Mutating a nanobody against a MerR family regulator

The target was a MerR family transcriptional regulator from Gammaproteobacteria.

Target sequence: MTRKMQTVIRGEILEEEVVLTLGELCRVCRLPADELLVMVDEGIIEPLERGPTTQWRFHGASVRRVHRAVQLHRDLGVNWAGAALALELLEEMESLRQRLQRLEGHP

Starting nanobody, numbered sequentially rather than by an antibody scheme: DVQLVESGGGLVQAGGSLRLSCAASGFDFSEYIMYWGRQAPGKGREWVSGISPRGDRTAYASSVKGRFTISRDNAKNTLYLQMNNLKPEDTALYYCARLSISLDGGKIGVSNHWGQGTQVTVSS

Predicted starting complex, target first:
Amino acid sequence: MTRKMQTVIRGEILEEEVVLTLGELCRVCRLPADELLVMVDEGIIEPLERGPTTQWRFHGASVRRVHRAVQLHRDLGVNWAGAALALELLEEMESLRQRLQRLEGHP
Amino acid sequence: DVQLVESGGGLVQAGGSLRLSCAASGFDFSEYIMYWGRQAPGKGREWVSGISPRGDRTAYASSVKGRFTISRDNAKNTLYLQMNNLKPEDTALYYCARLSISLDGGKIGVSNHWGQGTQVTVSS
């Protein structure tokens, strides 16, 4: 049985198991394919399997990473390589905050 | 308080090289992403390069990739930019920045602390 309804909150897909084609990702993110191709080259998003672009599939979580990259690109004035670097730092910060919360909860 | 002091700028002929330094104090340098920006006369700020806290990841603007190399020495609290094969369009005030990123409800906040900059002038 295929699930047919998704709830979109703040432009994010709730179920990360959902896969998107490149065309679907372009439409959801409202970006041209050439920009998404650069984001793949820079490691912001990654297709599930290598191969021709027509066969590419992306986890639904890629939508969130694209949106974050766009925010960083716009707000910092960085190119996509700079956005990828900032995303990595943001993810490290989130991980460290989770670790800190666990330490404060277990004196 | 946070201080960032750039040095190493100057006048150089096209095709030449310069190495910029940024001495950091007043914060734990090794915990922050650092970057270089530049501002040419009459133009807005342009991001040039960035480097991760540990120095293992780097990124460059397309206009400088292959010519410029960012690095850091966390033991000396110093950020560097090696600039090779300089062109007249590289003429600008170069400044380093400490980048602070926050995440609140899916919105990314950024704040920067900038140095005063060092002038690089590339003559034809």

All structures and outcomes here were computed predictions, not experimental measurements.

The first candidate combined the nanobody mutations S52E in CDR2 and G106Y in CDR3. S52 had only grazed target L85, and G106 had no stable contact. The pair was predicted to bind more weakly than the starting design. E52 packed against L85 but sat near target E88, suggesting charge repulsion, although an effect of Y106, which found no partner, could not be excluded.

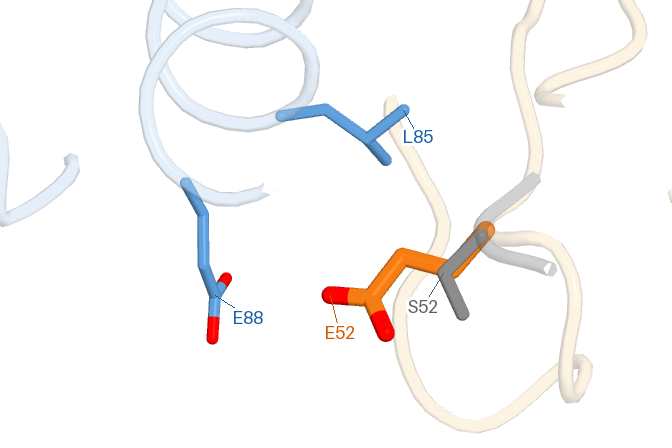
S52E near target L85 and E88, with the old side chain gray, the new one orange and target residues blue. The close-ups each come from a single predicted structure, whose polar contacts are dashed; the text counts only contacts that most of the models share.

Next came L103K and G106T, both in CDR3, where L103 had rested against target L90 and E94. Predicted binding was weaker. Neither new residue held a contact, and neighboring loop contacts shifted, possibly because lysine was a poor substitute for a hydrophobic anchor.

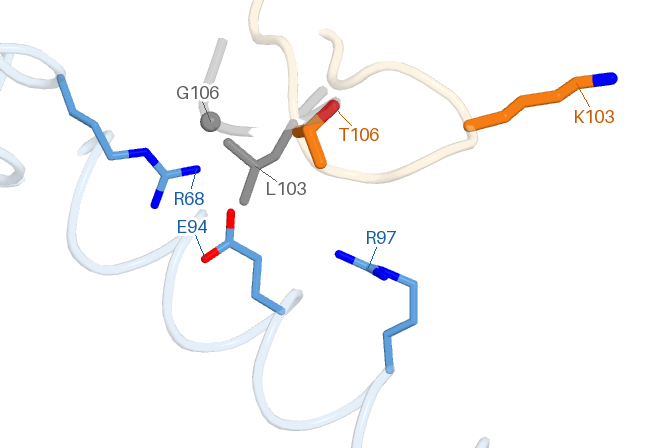
L103K and G106T with target R68, E94 and R97, the old binder overlaid on the new pose.

G50S and R57K changed CDR2, where G50 had brushed target L85 and R57 had formed a salt bridge with target E88. This candidate was predicted to bind far more weakly. It could not be placed reliably on the target, leaving no contacts to explain the drop.

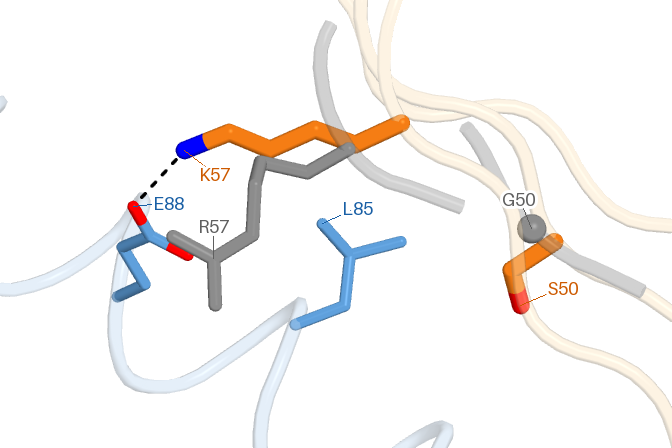
R57K and G50S beside target L85 and E88.

G50L alone replaced the same glycine at the edge of target L85. The nanobody was predicted to bind more tightly and became the running best. L50 packed on L85, probably filling space that glycine had left empty. Nearby, binder S52 reached target L89, and R57 added packing on L85 and a salt bridge to target E92. Binder I33 and L103 lost contact with L85 and L90, respectively.

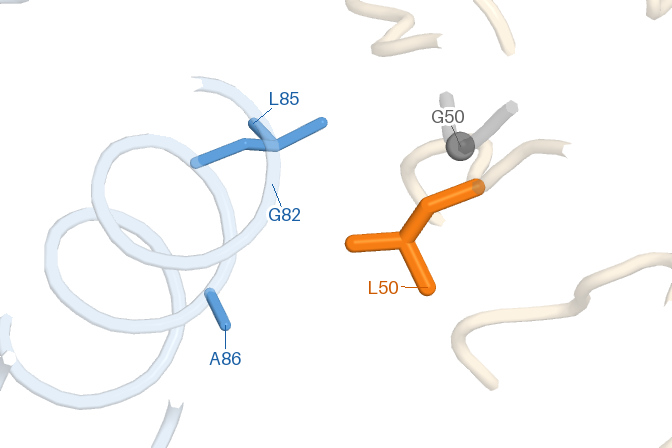
G50L with target G82, L85 and A86.

With L50 carried forward, I33L in CDR1 was paired with A59F in CDR2. I33 had touched target L89, and A59 target L85. Much weaker binding was predicted, and no dependable pose emerged. Phenylalanine may have been too bulky for the alanine site, but the mutations were not tested separately.

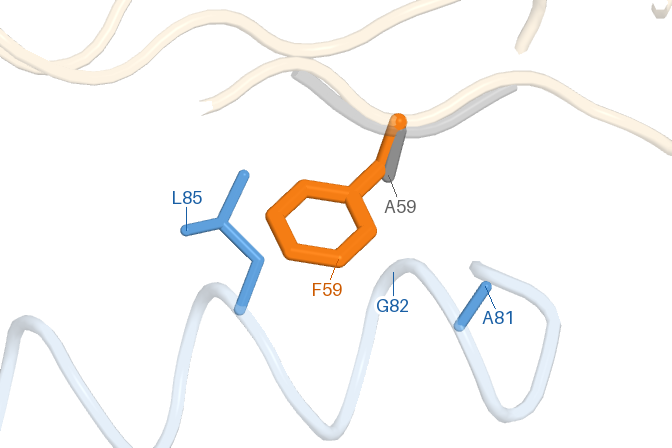
A59F overlaid on the earlier pose, with target A81, G82 and L85.

P53T replaced a CDR2 proline that lay against target L89. It was predicted to bind more weakly than the running best. Threonine made no lasting contact, suggesting that the proline ring supplied useful packing and perhaps shaped the loop.

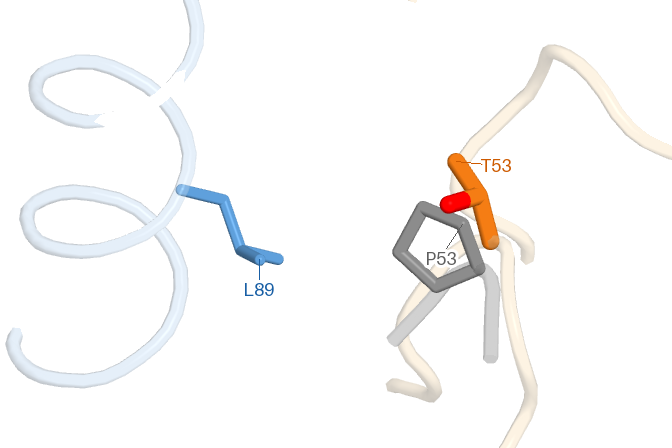
P53T beside target L89.

In CDR3, L99Y changed a leucine that packed on target L76. The prediction was for weaker binding. Tyrosine still touched L76, so the contacts did not explain the result; its larger, more polar side chain may have fitted less well.

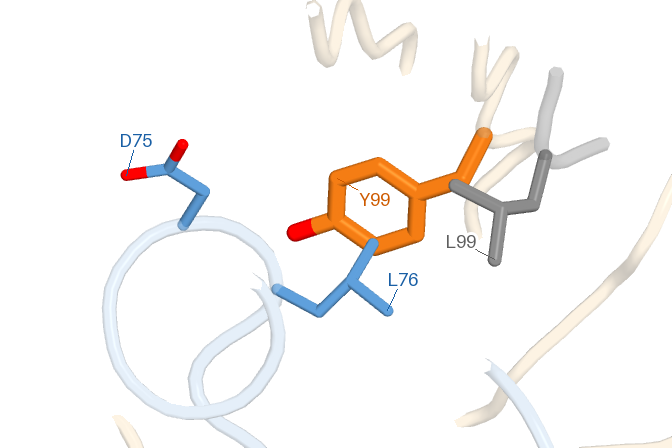
L99Y with target D75 and L76.

The next candidate carried R57N and I101D. R57 had packed on target L85 and paired with E88 and E92, while I101 in CDR3 had sat among target A86, L90 and M93. Binding was predicted to be far weaker, with no trustworthy pose. Removing the positive charge or putting an acid into a hydrophobic patch could each have been responsible.

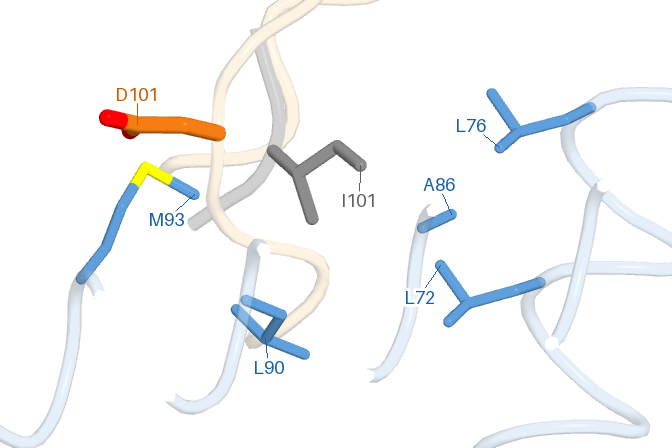
I101D overlaid on the earlier pose, among target L72, L76, A86, L90 and M93.

R57F changed only the arginine that met target L85, E88 and E92. This candidate was predicted to bind much more weakly, and its placement was uncertain. Phenylalanine could offer packing but no salt bridge, so the acidic stretch of helix probably needed a positive partner.

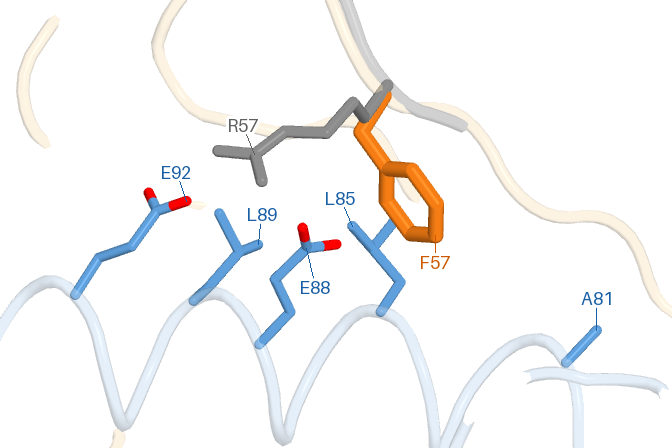
R57F overlaid on the earlier pose, near target L85, E88 and E92.

V110G removed a CDR3 side chain that had leaned on target D75 and L76. Predicted binding weakened. Glycine kept no contact, and binder I108 lost target L90. New contacts from binder I33, Y35 and W47 to target L90, L76 and G77, respectively, apparently did not make up for the missing packing.

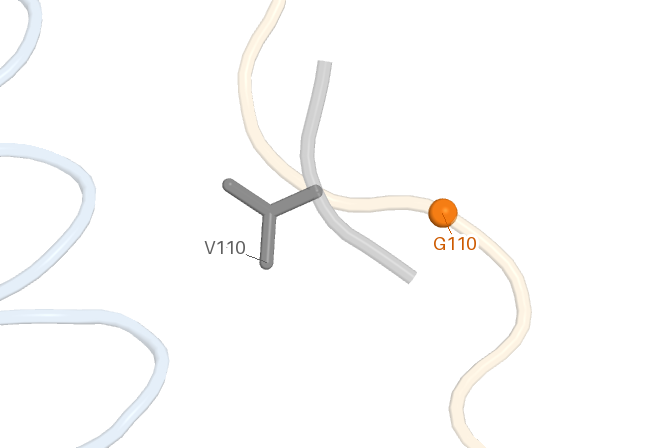
V110G, with the old binder overlaid on the new pose.

R57K was then combined with A59S. Both original residues had touched target L85, with R57 also bridging to E88 and E92. The combination was predicted to bind far more weakly. K57 kept L85 and E88 but not E92, while S59 kept L85 and hydrogen-bonded to the backbone of target A81. Lysine's shorter reach or a polar group beside L85 may have outweighed that new bond.

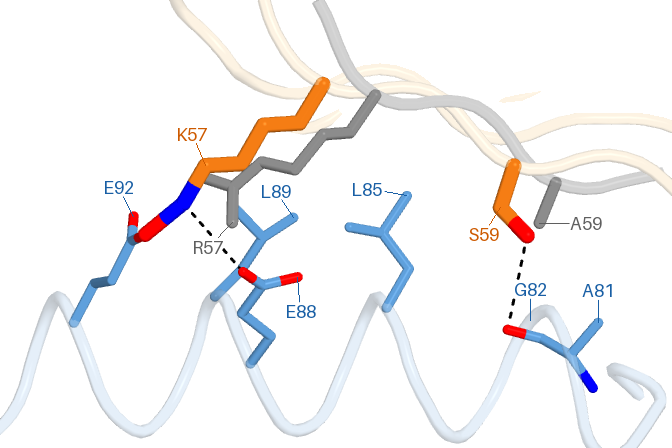
R57K and A59S with target A81, L85, E88 and E92.

L50V and S52R altered residues that packed on target L85 and L89, respectively. Far weaker binding was predicted, and the complex had no reliable arrangement. Valine may have fallen short of L85, or arginine may have crowded the helix face.

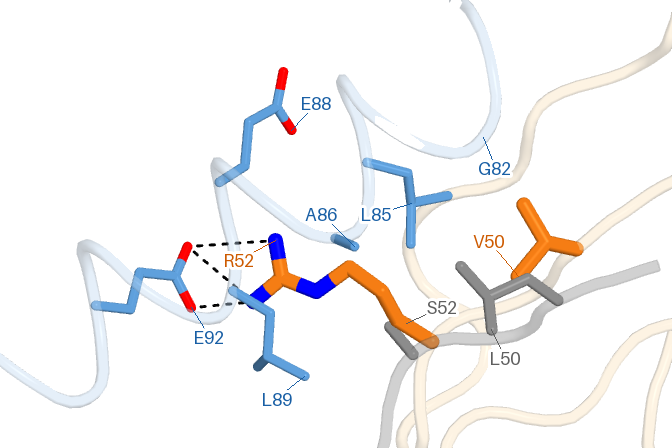
S52R and L50V near target L85, E88, L89 and E92.

L50E put an acid in place of the leucine against target L85. It was predicted to bind much more weakly. No convincing pose was found, but the contrast with G50L suggested that this position rewarded hydrophobic bulk rather than size alone.

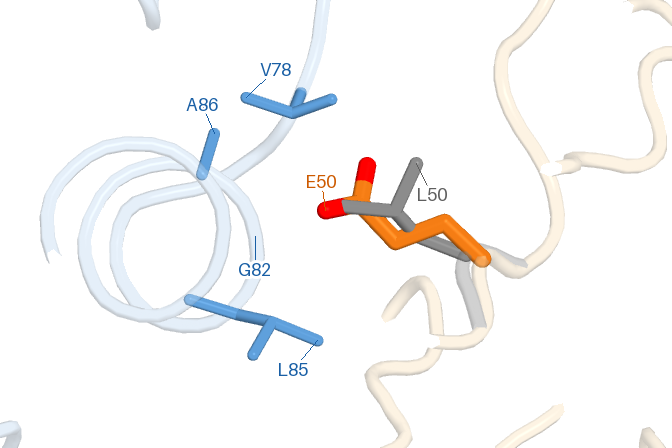
L50E overlaid on the earlier pose, with target V78, G82, L85 and A86.

Another candidate joined I33L, at the contact with target L89, to R57K, at the contacts with target L85, E88 and E92. Binding was predicted to be weaker. L33 retained L89, and K57 retained L85 and E88 but lacked E92. Binder L50 gained target G82, while S52 lost target L89 and L103 lost target R68. Every candidate containing K57 had fallen behind, hinting at a preference for arginine, although R57K was never tested alone.

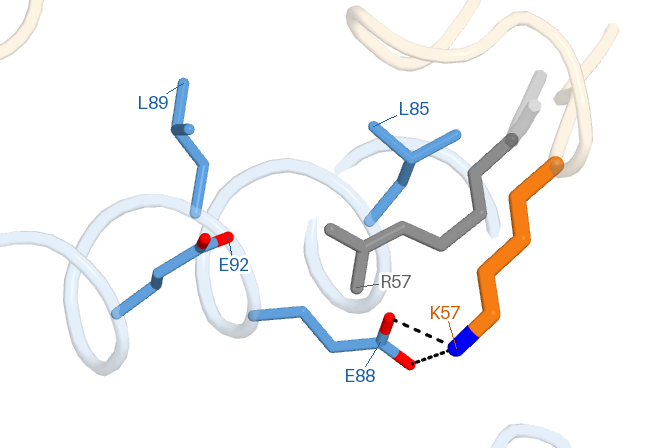
R57K with target L85, E88, L89 and E92.

I101L and V110T were made together in CDR3. I101 had contacted target A86, L90 and M93, and V110 target D75 and L76. Predicted to bind more tightly, this candidate became the running best, and both mutations joined L50. L101 kept A86 and L90, and T110 kept L76. With no new partners, the contacts did not account for the gain, and neither mutation could be credited alone.

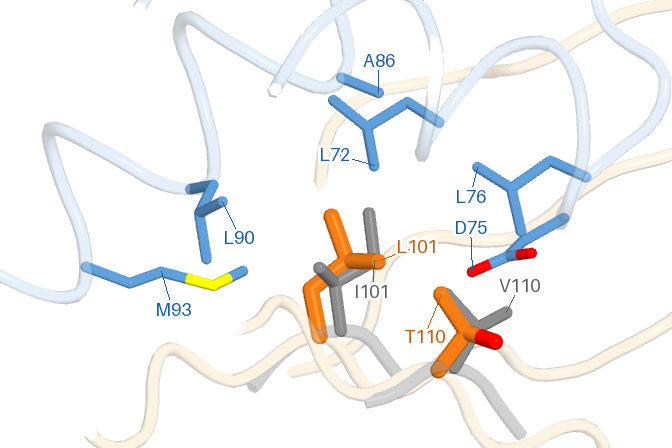
I101L and V110T with target D75, L76, A86, L90 and M93.

On that background came S52M and N112F. S52 had touched target L89, whereas N112 in CDR3 had no persistent contact. Tighter binding was predicted, and both mutations were kept. M52 spanned target L85 and L89, and F112 reached target L76. Binder I33, A59 and L101 gained target A86, A81 and L89, respectively. Broader hydrophobic packing seemed to outweigh the loss of the salt bridge from R57 to target E92.

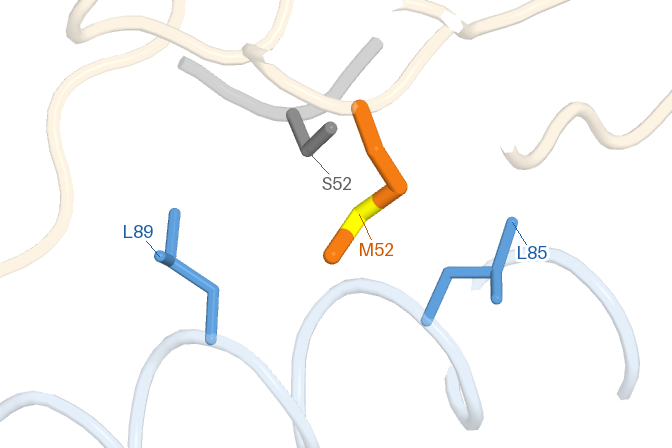
S52M beside target L85 and L89.

M52N and F112N changed the methionine on target L85 and L89 and the phenylalanine on target L76. The result was predicted to bind far more weakly than the running best. N52 held only L89, N112 made no stable contact, and binder Y35 lost its hydrogen bond to the L76 backbone. Binder I33 and L101 also gave up their recent gains. R57 regained target E92, which suggested again that this salt bridge mattered less than the nonpolar packing.

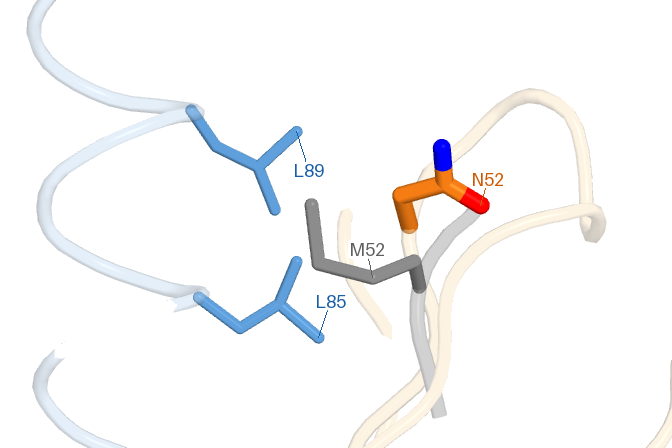
M52N beside target L85 and L89.

The best design overall carried G50L, S52M, I101L, V110T and N112F. It was predicted to bind far more tightly than the starting nanobody, with a confidently modelled interface.

Final sequence: DVQLVESGGGLVQAGGSLRLSCAASGFDFSEYIMYWGRQAPGKGREWVSLIMPRGDRTAYASSVKGRFTISRDNAKNTLYLQMNNLKPEDTALYYCARLSLSLDGGKIGTSFHWGQGTQVTVSS

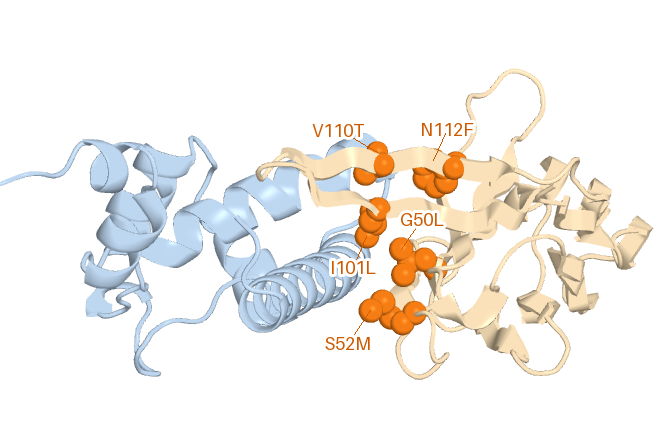
The final complex, with the target pale blue, the binder pale orange and side chains that differ from the start as orange spheres.

Taken together, the predictions favored a binder that covered the target's helical leucines with well-fitted nonpolar side chains. Binder L50 and M52 lay over target L85, while I33, M52, P53 and L101 surrounded target L89. The clearest evidence, from single mutations, supported leucine at 50 and proline at 53. Target L76 was met by binder L99, T110 and F112, with leucine preferred to tyrosine at 99 and a small branched side chain to glycine at 110. Binder L103 and I108 extended the aliphatic packing to target R68 and L90.

Beside this surface, the favored design placed arginines against acids, with binder R57 on target E88 and R54 on target E92. Binder W47 packed on target V78, N79 and G82, while Y35 and the Y60 backbone supplied hydrogen bonds. Those residues, like R54 and I108, were never varied.

The predictions argued against an acid at binder position 50 and against trading R57 for an aromatic ring. Less certainly, because the mutations came in pairs, they also disfavored charge at 52, 101 or 103, asparagine at 52 and 112, and a bulky or polar replacement for A59.